User: The target is a cytochrome c-550-like protein from Synechococcus sp., with this sequence: RIDPYVSHYLRTTEPIELPWDAEGHMLTFTPEQLTDGKNRFQSACLNCHVGGSTLPAPNISLSLKDLRGATPPRDTIQALVEYQRDPRSYDGTEVSYGCRPVPPSWMDDEALRNLAAFILRAAQVAPGWGSNAIGGG

The starting design is a 71-residue minibinder: SLEREVMRLEMELRRLAFEVEAKKDEDREAAEEFKKLFREYYEAAKRGAPSEEILAAIERALAIARDVLSR

This is the structural model for those sequences.
Amino acid sequence: RIDPYVSHYLRTTEPIELPWDAEGHMLTFTPEQLTDGKNRFQSACLNCHVGGSTLPAPNISLSLKDLRGATPPRDTIQALVEYQRDPRSYDGTEVSYGCRPVPPSWMDDEALRNLAAFILRAAQVAPGWGSNAIGGG
Amino acid sequence: SLEREVMRLEMELRRLAFEVEAKKDEDREAAEEFKKLFREYYEAAKRGAPSEEILAAIERALAIARDVLSR
């Protein structure tokens, strides 16, 4: 089943390709996989990332610009999966205080790739993603 | 339940971690001790440790955070 947010706001009614890494490798995600990612985002991330923002302070969001500005950059599926397994500060120098690591017992690799895909696709195309404005998520 | 208690205290720990970090220059030794204990919790969470282990790590880190922030 495809979530209306995925079909409407992520403009995904057919399989799409998203970058796996910075070297040109791609992964394909179906609308169903993005829907799984959205559901996981709601359960695991939404408390802090309404509409792709970051609470309690909207200093570093999940916007595409902010994903790209991280060290290392987080604008690929591989980078987002690695981050979610071992969250680091934006400059990469220490562990994150705000983001909980997602161990394999919580989400296996396929589930975590779907979560990463939802985040990255939202960052690419979702209206208002990364804003602290009402209507997130 | 134990899982619900862990989640509740985990949220508190993460909130206090930002406060301890903001004050680290006032007492660097205490901030480093907190960071060490926070990393024990972090590594337990990262590997999916049993809830009892995660809770114990959270409680140790919270004790230091509360002490630092009560000054």

Where do they meet?

Model: Mainly along target loops spanning Asp86 to Pro87 and Glu94 to Ser105. The binder's first helix lies against target Tyr97 through Arg100, while its second covers target Asp86, Pro87, Glu94, Val95 and Pro101. All structures and outcomes here are a structural model's predictions, plausible but unconfirmed by measurement.

User: What happens with A22E, Y42T and A45V in the binder?

Model: On the second helix, Tyr42 hydrogen-bonds to target Asp86 and the Pro87 backbone and rests against target Val95 and Pro101. Ala45 grazes target Arg100, Pro101 and Pro103, while Ala22 has no lasting contact. The variant is predicted to be tolerated, without gain, so the starting design stays. Thr42 retains only target Val95, and Val45 settles against target Arg100 and Pro101, perhaps offsetting the loss.

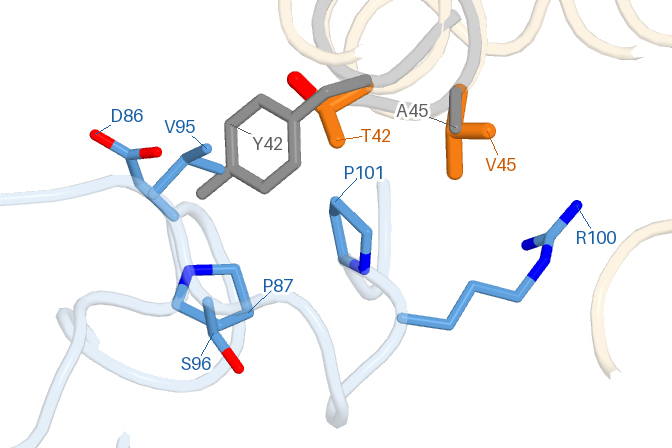
Y42T and A45V near target Asp86, Val95, Arg100 and Pro101, with old side chains gray, new ones orange and target residues blue. Throughout, dashed lines are the polar contacts of just the one model drawn; the text counts only contacts that most of the models share.

User: What about A17M, Y42M and R47M?

Model: Binder Ala17 sits against target Tyr97, Tyr42 bonds to target Asp86, and Arg47 skims target Pro103. These replacements are predicted to be severely damaging. The binder has no reliable placement, so its new contacts are unknown. Methionine at 17 might crowd target Tyr97, but its effect is not isolated.

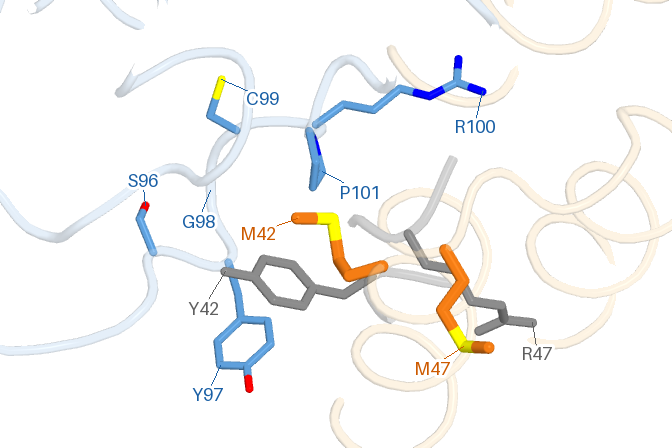
Y42M and R47M near target Tyr97 through Pro101, with the old binder overlaid on the new pose.

User: And Y42L, K46E and G48W?

Model: Binder Tyr42 and Lys46 both touch target Asp86 and Pro101, the lysine forming a salt bridge with the aspartate. Gly48, in a binder loop, brushes target Pro103 and Ser105. The prediction is strongly damaging, with no dependable binding arrangement. One possible cause is that Glu46 brings a negative charge toward the negative target Asp86.

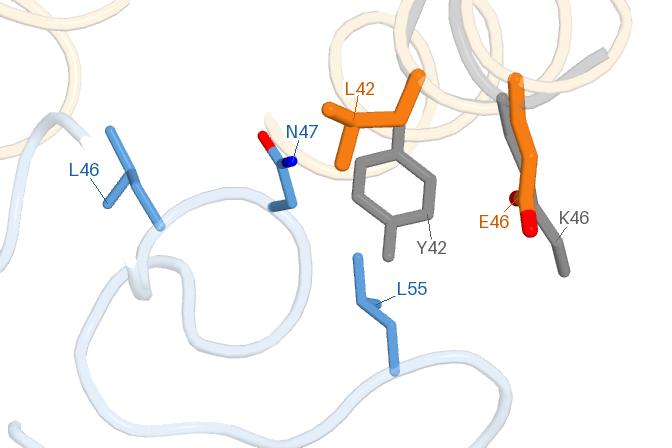
Y42L and K46E near target Leu46, Asn47 and Leu55, with the old binder overlaid on the new pose.

User: How do F18Q, Y42W and A45V fare?

Model: Binder Phe18 covers target Tyr97 and Gly98, Tyr42 lies between target Asp86 and Val95, and Ala45 just reaches target Pro101. This combination is predicted to be damaging, and its docking is uncertain. Glutamine gives up a flat hydrophobic face and tryptophan needs more room than tyrosine, so either could contribute.

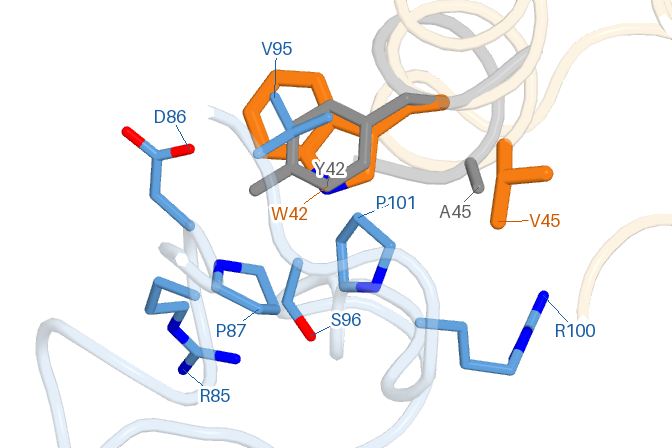
Y42W and A45V beside target Asp86, Pro87, Val95, Arg100 and Pro101.

User: What do Y41Q, K46I and I54V do?

Model: Binder Tyr41 and, on the third helix, Ile54 make glancing contact with target Arg100, while Lys46 pairs with target Asp86. Together the replacements are predicted to be damaging. No trustworthy complex emerges, though isoleucine's inability to form that salt bridge is a plausible factor.

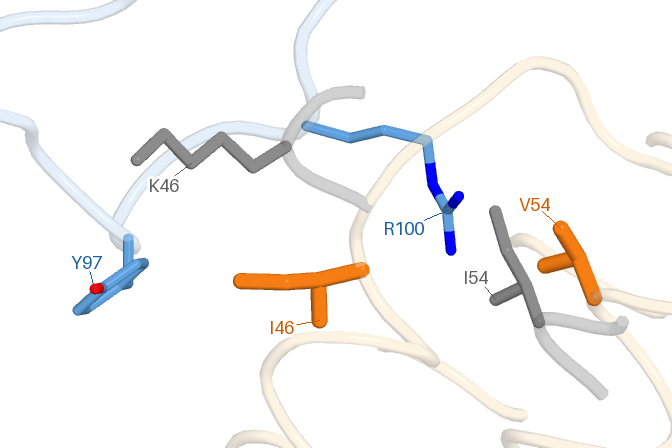
K46I and I54V with target Tyr97 and Arg100, the old binder overlaid on the new pose.

User: What about A45W alone?

Model: Binder Ala45 is only just in reach of target Arg100, Pro101 and Pro103. Tryptophan there is predicted to be damaging. The binder's position becomes uncertain, probably because the large double ring cannot fit against this loop.

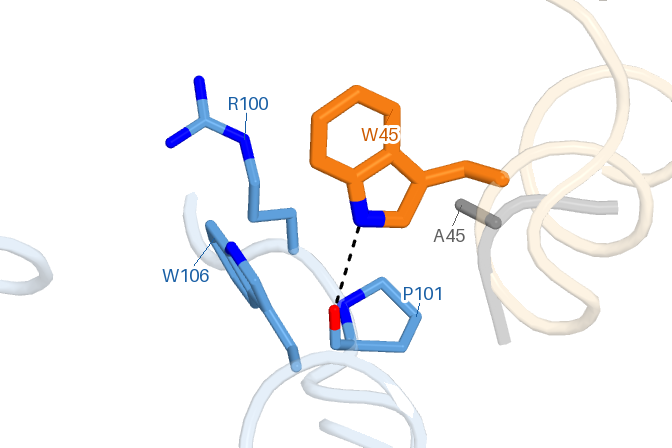
A45W beside target Arg100, Pro101 and Trp106.

User: And F18P, Y42V and R47A?

Model: Binder Phe18 leans on target Tyr97 and Gly98, Tyr42 bonds to target Asp86 and Pro87, and Arg47 grazes target Pro103. The variant is predicted to be highly damaging and cannot be placed with confidence. Proline is a reasonable suspect, since it removes the aromatic ring and tends to break helices.

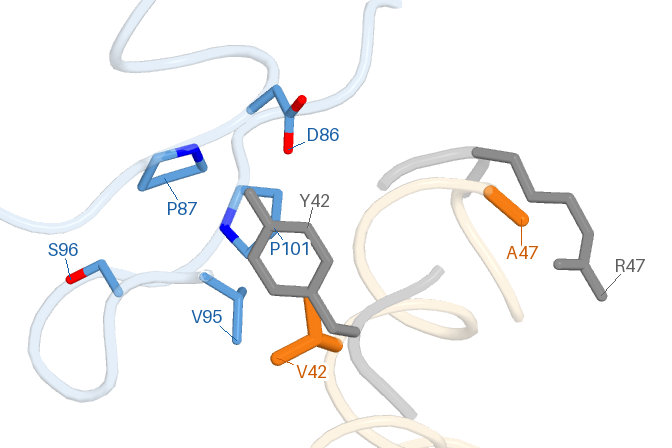
Y42V and R47A with target Asp86, Pro87, Val95 and Pro101.

User: What does Y42V do by itself?

Model: It removes the ring that touches target Asp86, Pro87, Val95 and Pro101. The replacement is predicted to be tolerated, roughly matching the start, which remains the best design so far. Val42 hardly reaches target Val95 and Pro101. Elsewhere, binder Met11 meets target Asn47, and binder Arg14 shifts its backbone hydrogen bonding from target Tyr97 and Cys99 to Gly98. That adjustment may compensate, and it suggests the preceding variant's damage involves F18P or R47A.

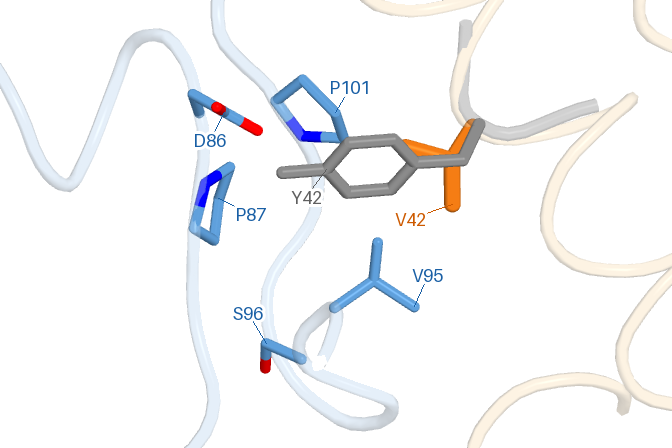
Y42V among target Asp86, Pro87, Val95 and Pro101.

User: How about E10Q, F18H and A45V?

Model: Binder Glu10 forms a salt bridge with target Arg100, Phe18 covers target Tyr97 and Gly98, and Ala45 skims target Pro101. A damaging effect is predicted, with no reliable view of the interface. Losing the negative charge at 10, or making the ring at 18 more polar, could be responsible.

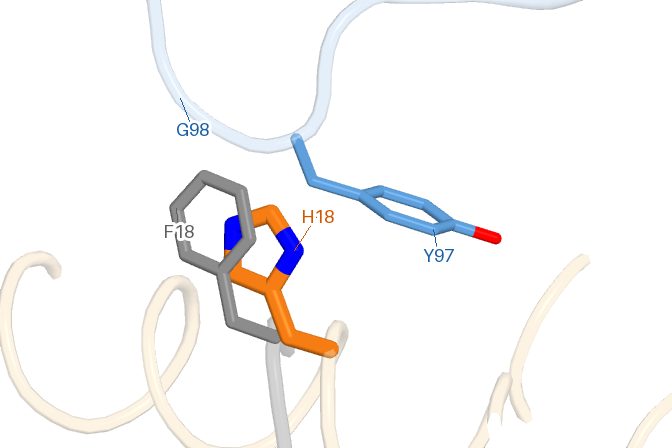
F18H beside target Tyr97 and Gly98.

User: What about R15K, A30G and Y42H?

Model: Binder Arg15 and Ala30 have no stable target contact, whereas Tyr42 hydrogen-bonds to target Asp86 and Pro87. The set is predicted to be strongly advantageous and becomes the best design so far. His42 keeps the bond to target Asp86 and the packing against target Val95 and Pro101. Binder Phe34 now reaches target Tyr97, while Arg14 loses its bond to target Cys99. The smaller ring may let the helix seat better, but no single replacement can take the credit.

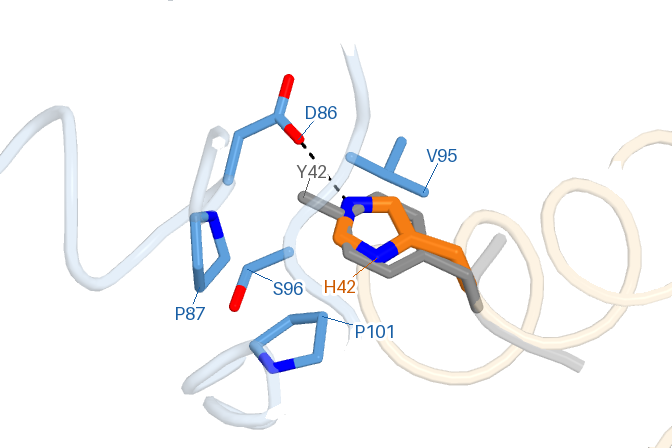
Y42H among target Asp86, Pro87, Val95 and Pro101.

User: From there, what do E5R, K15R and I58T do?

Model: Glu5 and Lys15 on the binder's first helix, and Ile58 on its third, make no persistent contact with the target. The variant is predicted to be advantageous, and all three replacements carry forward, including the return to Arg15. The new residues make no steady contact either, so the contacts do not explain the gain.

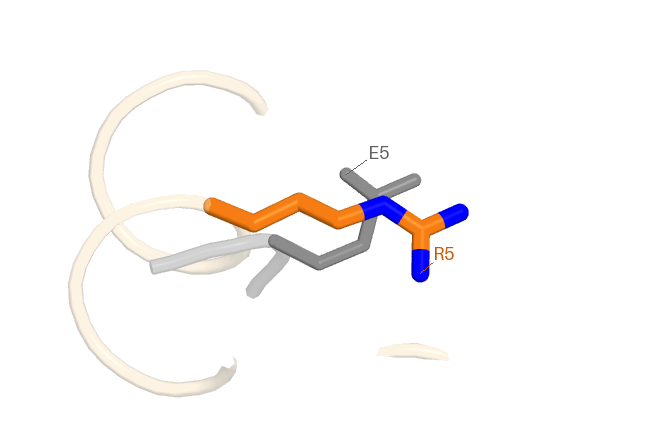
E5R, with no target residue close enough to be drawn.

User: And F18G, L37A and H42V?

Model: Binder Phe18 now touches target Ala57, Tyr97 and Gly98. His42 bonds to target Asp86 and lies against target Pro87, Val95 and Pro101, while Leu37 has no regular target partner. Replacing all three is predicted to be severely damaging. Gly18 and Ala37 make no lasting contact, and Val42 keeps only target Val95. Stripping two rings from the interface probably hurts, and glycine may also loosen the helix.

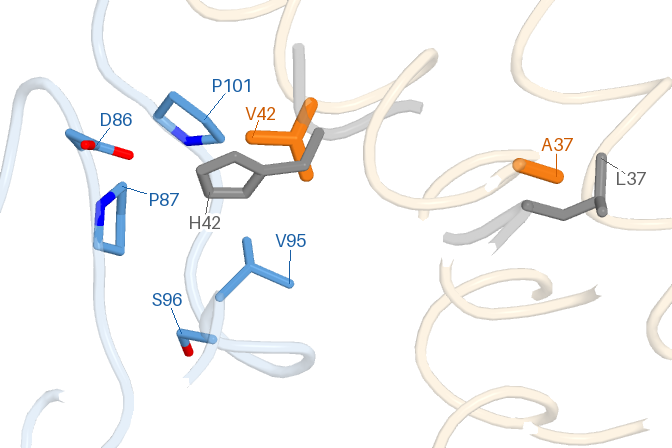
H42V and L37A with target Asp86, Pro87, Val95 and Pro101.

User: What happens with M7F, H42V and A45L?

Model: Binder Met7 has no consistent contact, His42 bonds to target Asp86, and Ala45 now rests on target Pro101. This variant is predicted to be very damaging. Phe7 brushes target Asn47, Leu45 meets target Arg100 and Pro101, and Val42 holds only target Val95. The lost histidine contacts or leucine's bulk may outweigh additions such as a hydrogen bond from binder Glu21 to target Tyr97.

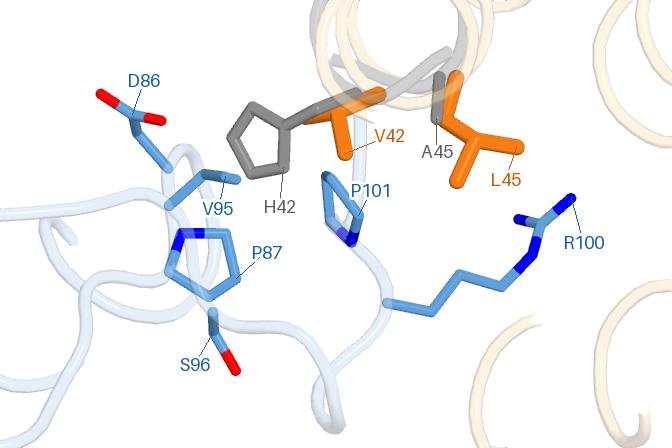
H42V and A45L near target Asp86, Val95, Arg100 and Pro101.

User: What about A45V alone?

Model: Binder Ala45 touches only target Pro101. Valine is predicted to be slightly advantageous and joins the best design so far. It reaches target Arg100 as well as Pro101, probably filling a small gap that tryptophan would overfill.

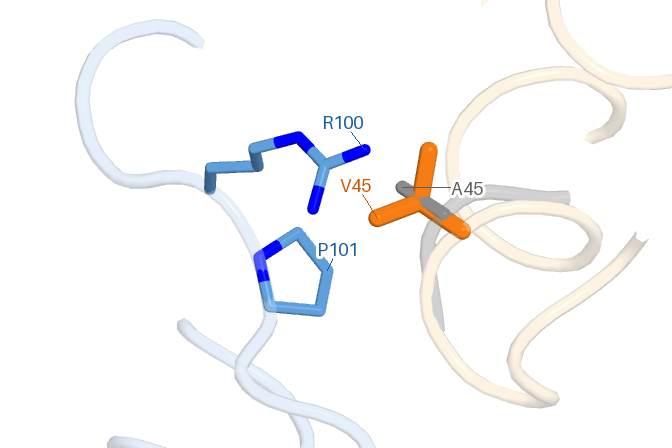
A45V beside target Arg100 and Pro101.

User: How do E21Q, H42V and V45F fare?

Model: Binder Glu21 lies against target Tyr97, His42 bonds to target Asp86, and Val45 contacts target Arg100 and Pro101. The predicted effect is heavily damaging, leaving the bound arrangement unresolved. Crowding by Phe45 would agree with the tryptophan result, although the other replacements may contribute.

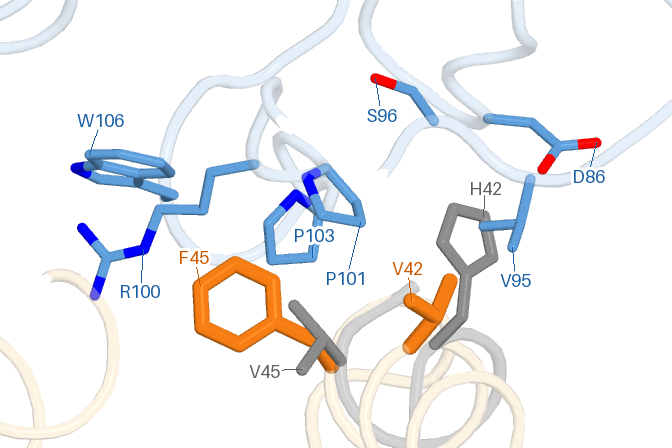
V45F and H42V near target Asp86, Val95, Arg100, Pro101 and Trp106.

User: And H42F by itself?

Model: Binder His42 hydrogen-bonds to target Asp86 and sits against target Pro87, Val95 and Pro101. Phenylalanine is predicted to be tolerated, with little change, so histidine stays. Phe42 keeps the packing without the hydrogen bond, and binder Arg14 loses its bonds to the target Tyr97 and Cys99 backbone. The bond to target Asp86 therefore seems dispensable when a ring covers this patch.

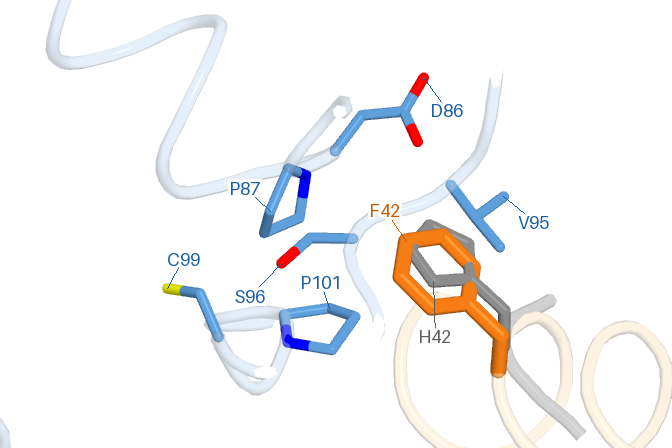
H42F among target Asp86, Pro87, Val95 and Pro101.

User: What about E10Q, F38I and H42V?

Model: Binder Glu10 pairs with target Arg100, Phe38 spans target Val95 and Tyr97, and His42 covers the patch beside target Asp86. The combination is predicted to be severely damaging, with no credible placement on the target. Losing a salt bridge and two rings together may be too much, though their shares cannot be separated.

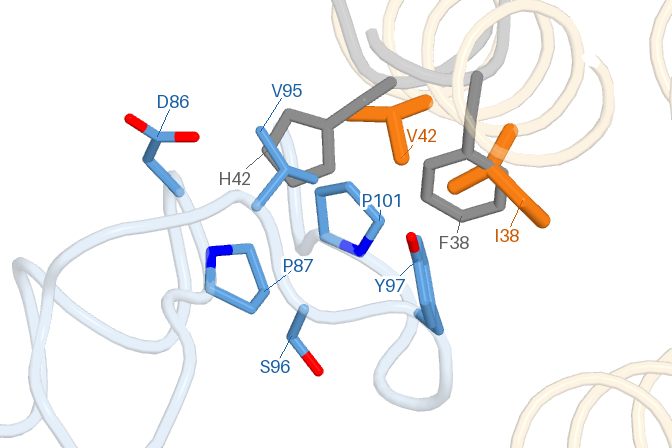
H42V and F38I near target Asp86, Val95, Tyr97 and Pro101.

User: Which design is best overall?

Model: The one carrying E5R, A30G, Y42H, A45V and I58T, predicted to be far better than the start: SLERRVMRLEMELRRLAFEVEAKKDEDREGAEEFKKLFREYHEAVKRGAPSEEILAATERALAIARDVLSR

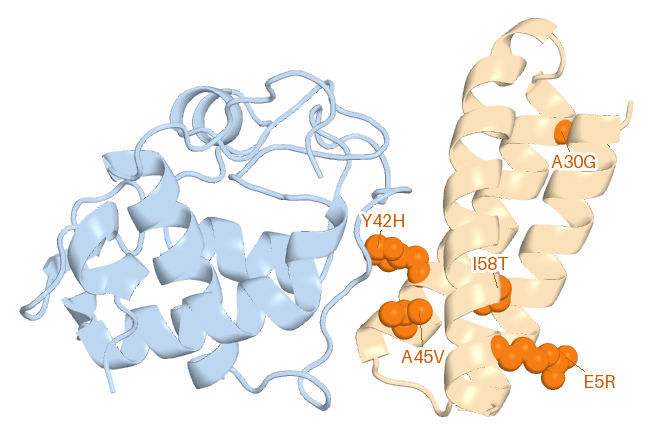
The whole final complex, with the target pale blue, the binder pale orange and side chains that differ from the start as orange spheres.

User: What does this target want from a binder?

Model: The predictions favor a hydrophobic center flanked by complementary charges. Binder Ala17, Phe18, Glu21, Phe34 and Phe38 surround target Tyr97, and binder Arg14 hydrogen-bonds to that loop's backbone. Binder Glu10, Arg39 and Lys46 form salt bridges with target Arg100, Glu94 and Asp86, respectively. None of these binder positions is replaced alone, so their individual importance is inferred.

At binder position 42, the predictions favor histidine or phenylalanine against target Pro87, Val95 and Pro101. Valine there is tolerated in the starting design, but every combination containing H42V is predicted to be strongly damaging. Position 45 suits a small hydrophobic side chain, with valine slightly ahead of alanine.

The predictions argue against tryptophan at 45 and, less directly, against other bulky residues there, losing the phenylalanines at 18 and 38, or removing the charges at 10 and 46. They also favor looking beyond the interface, since replacements with no steady target contact can be advantageous too.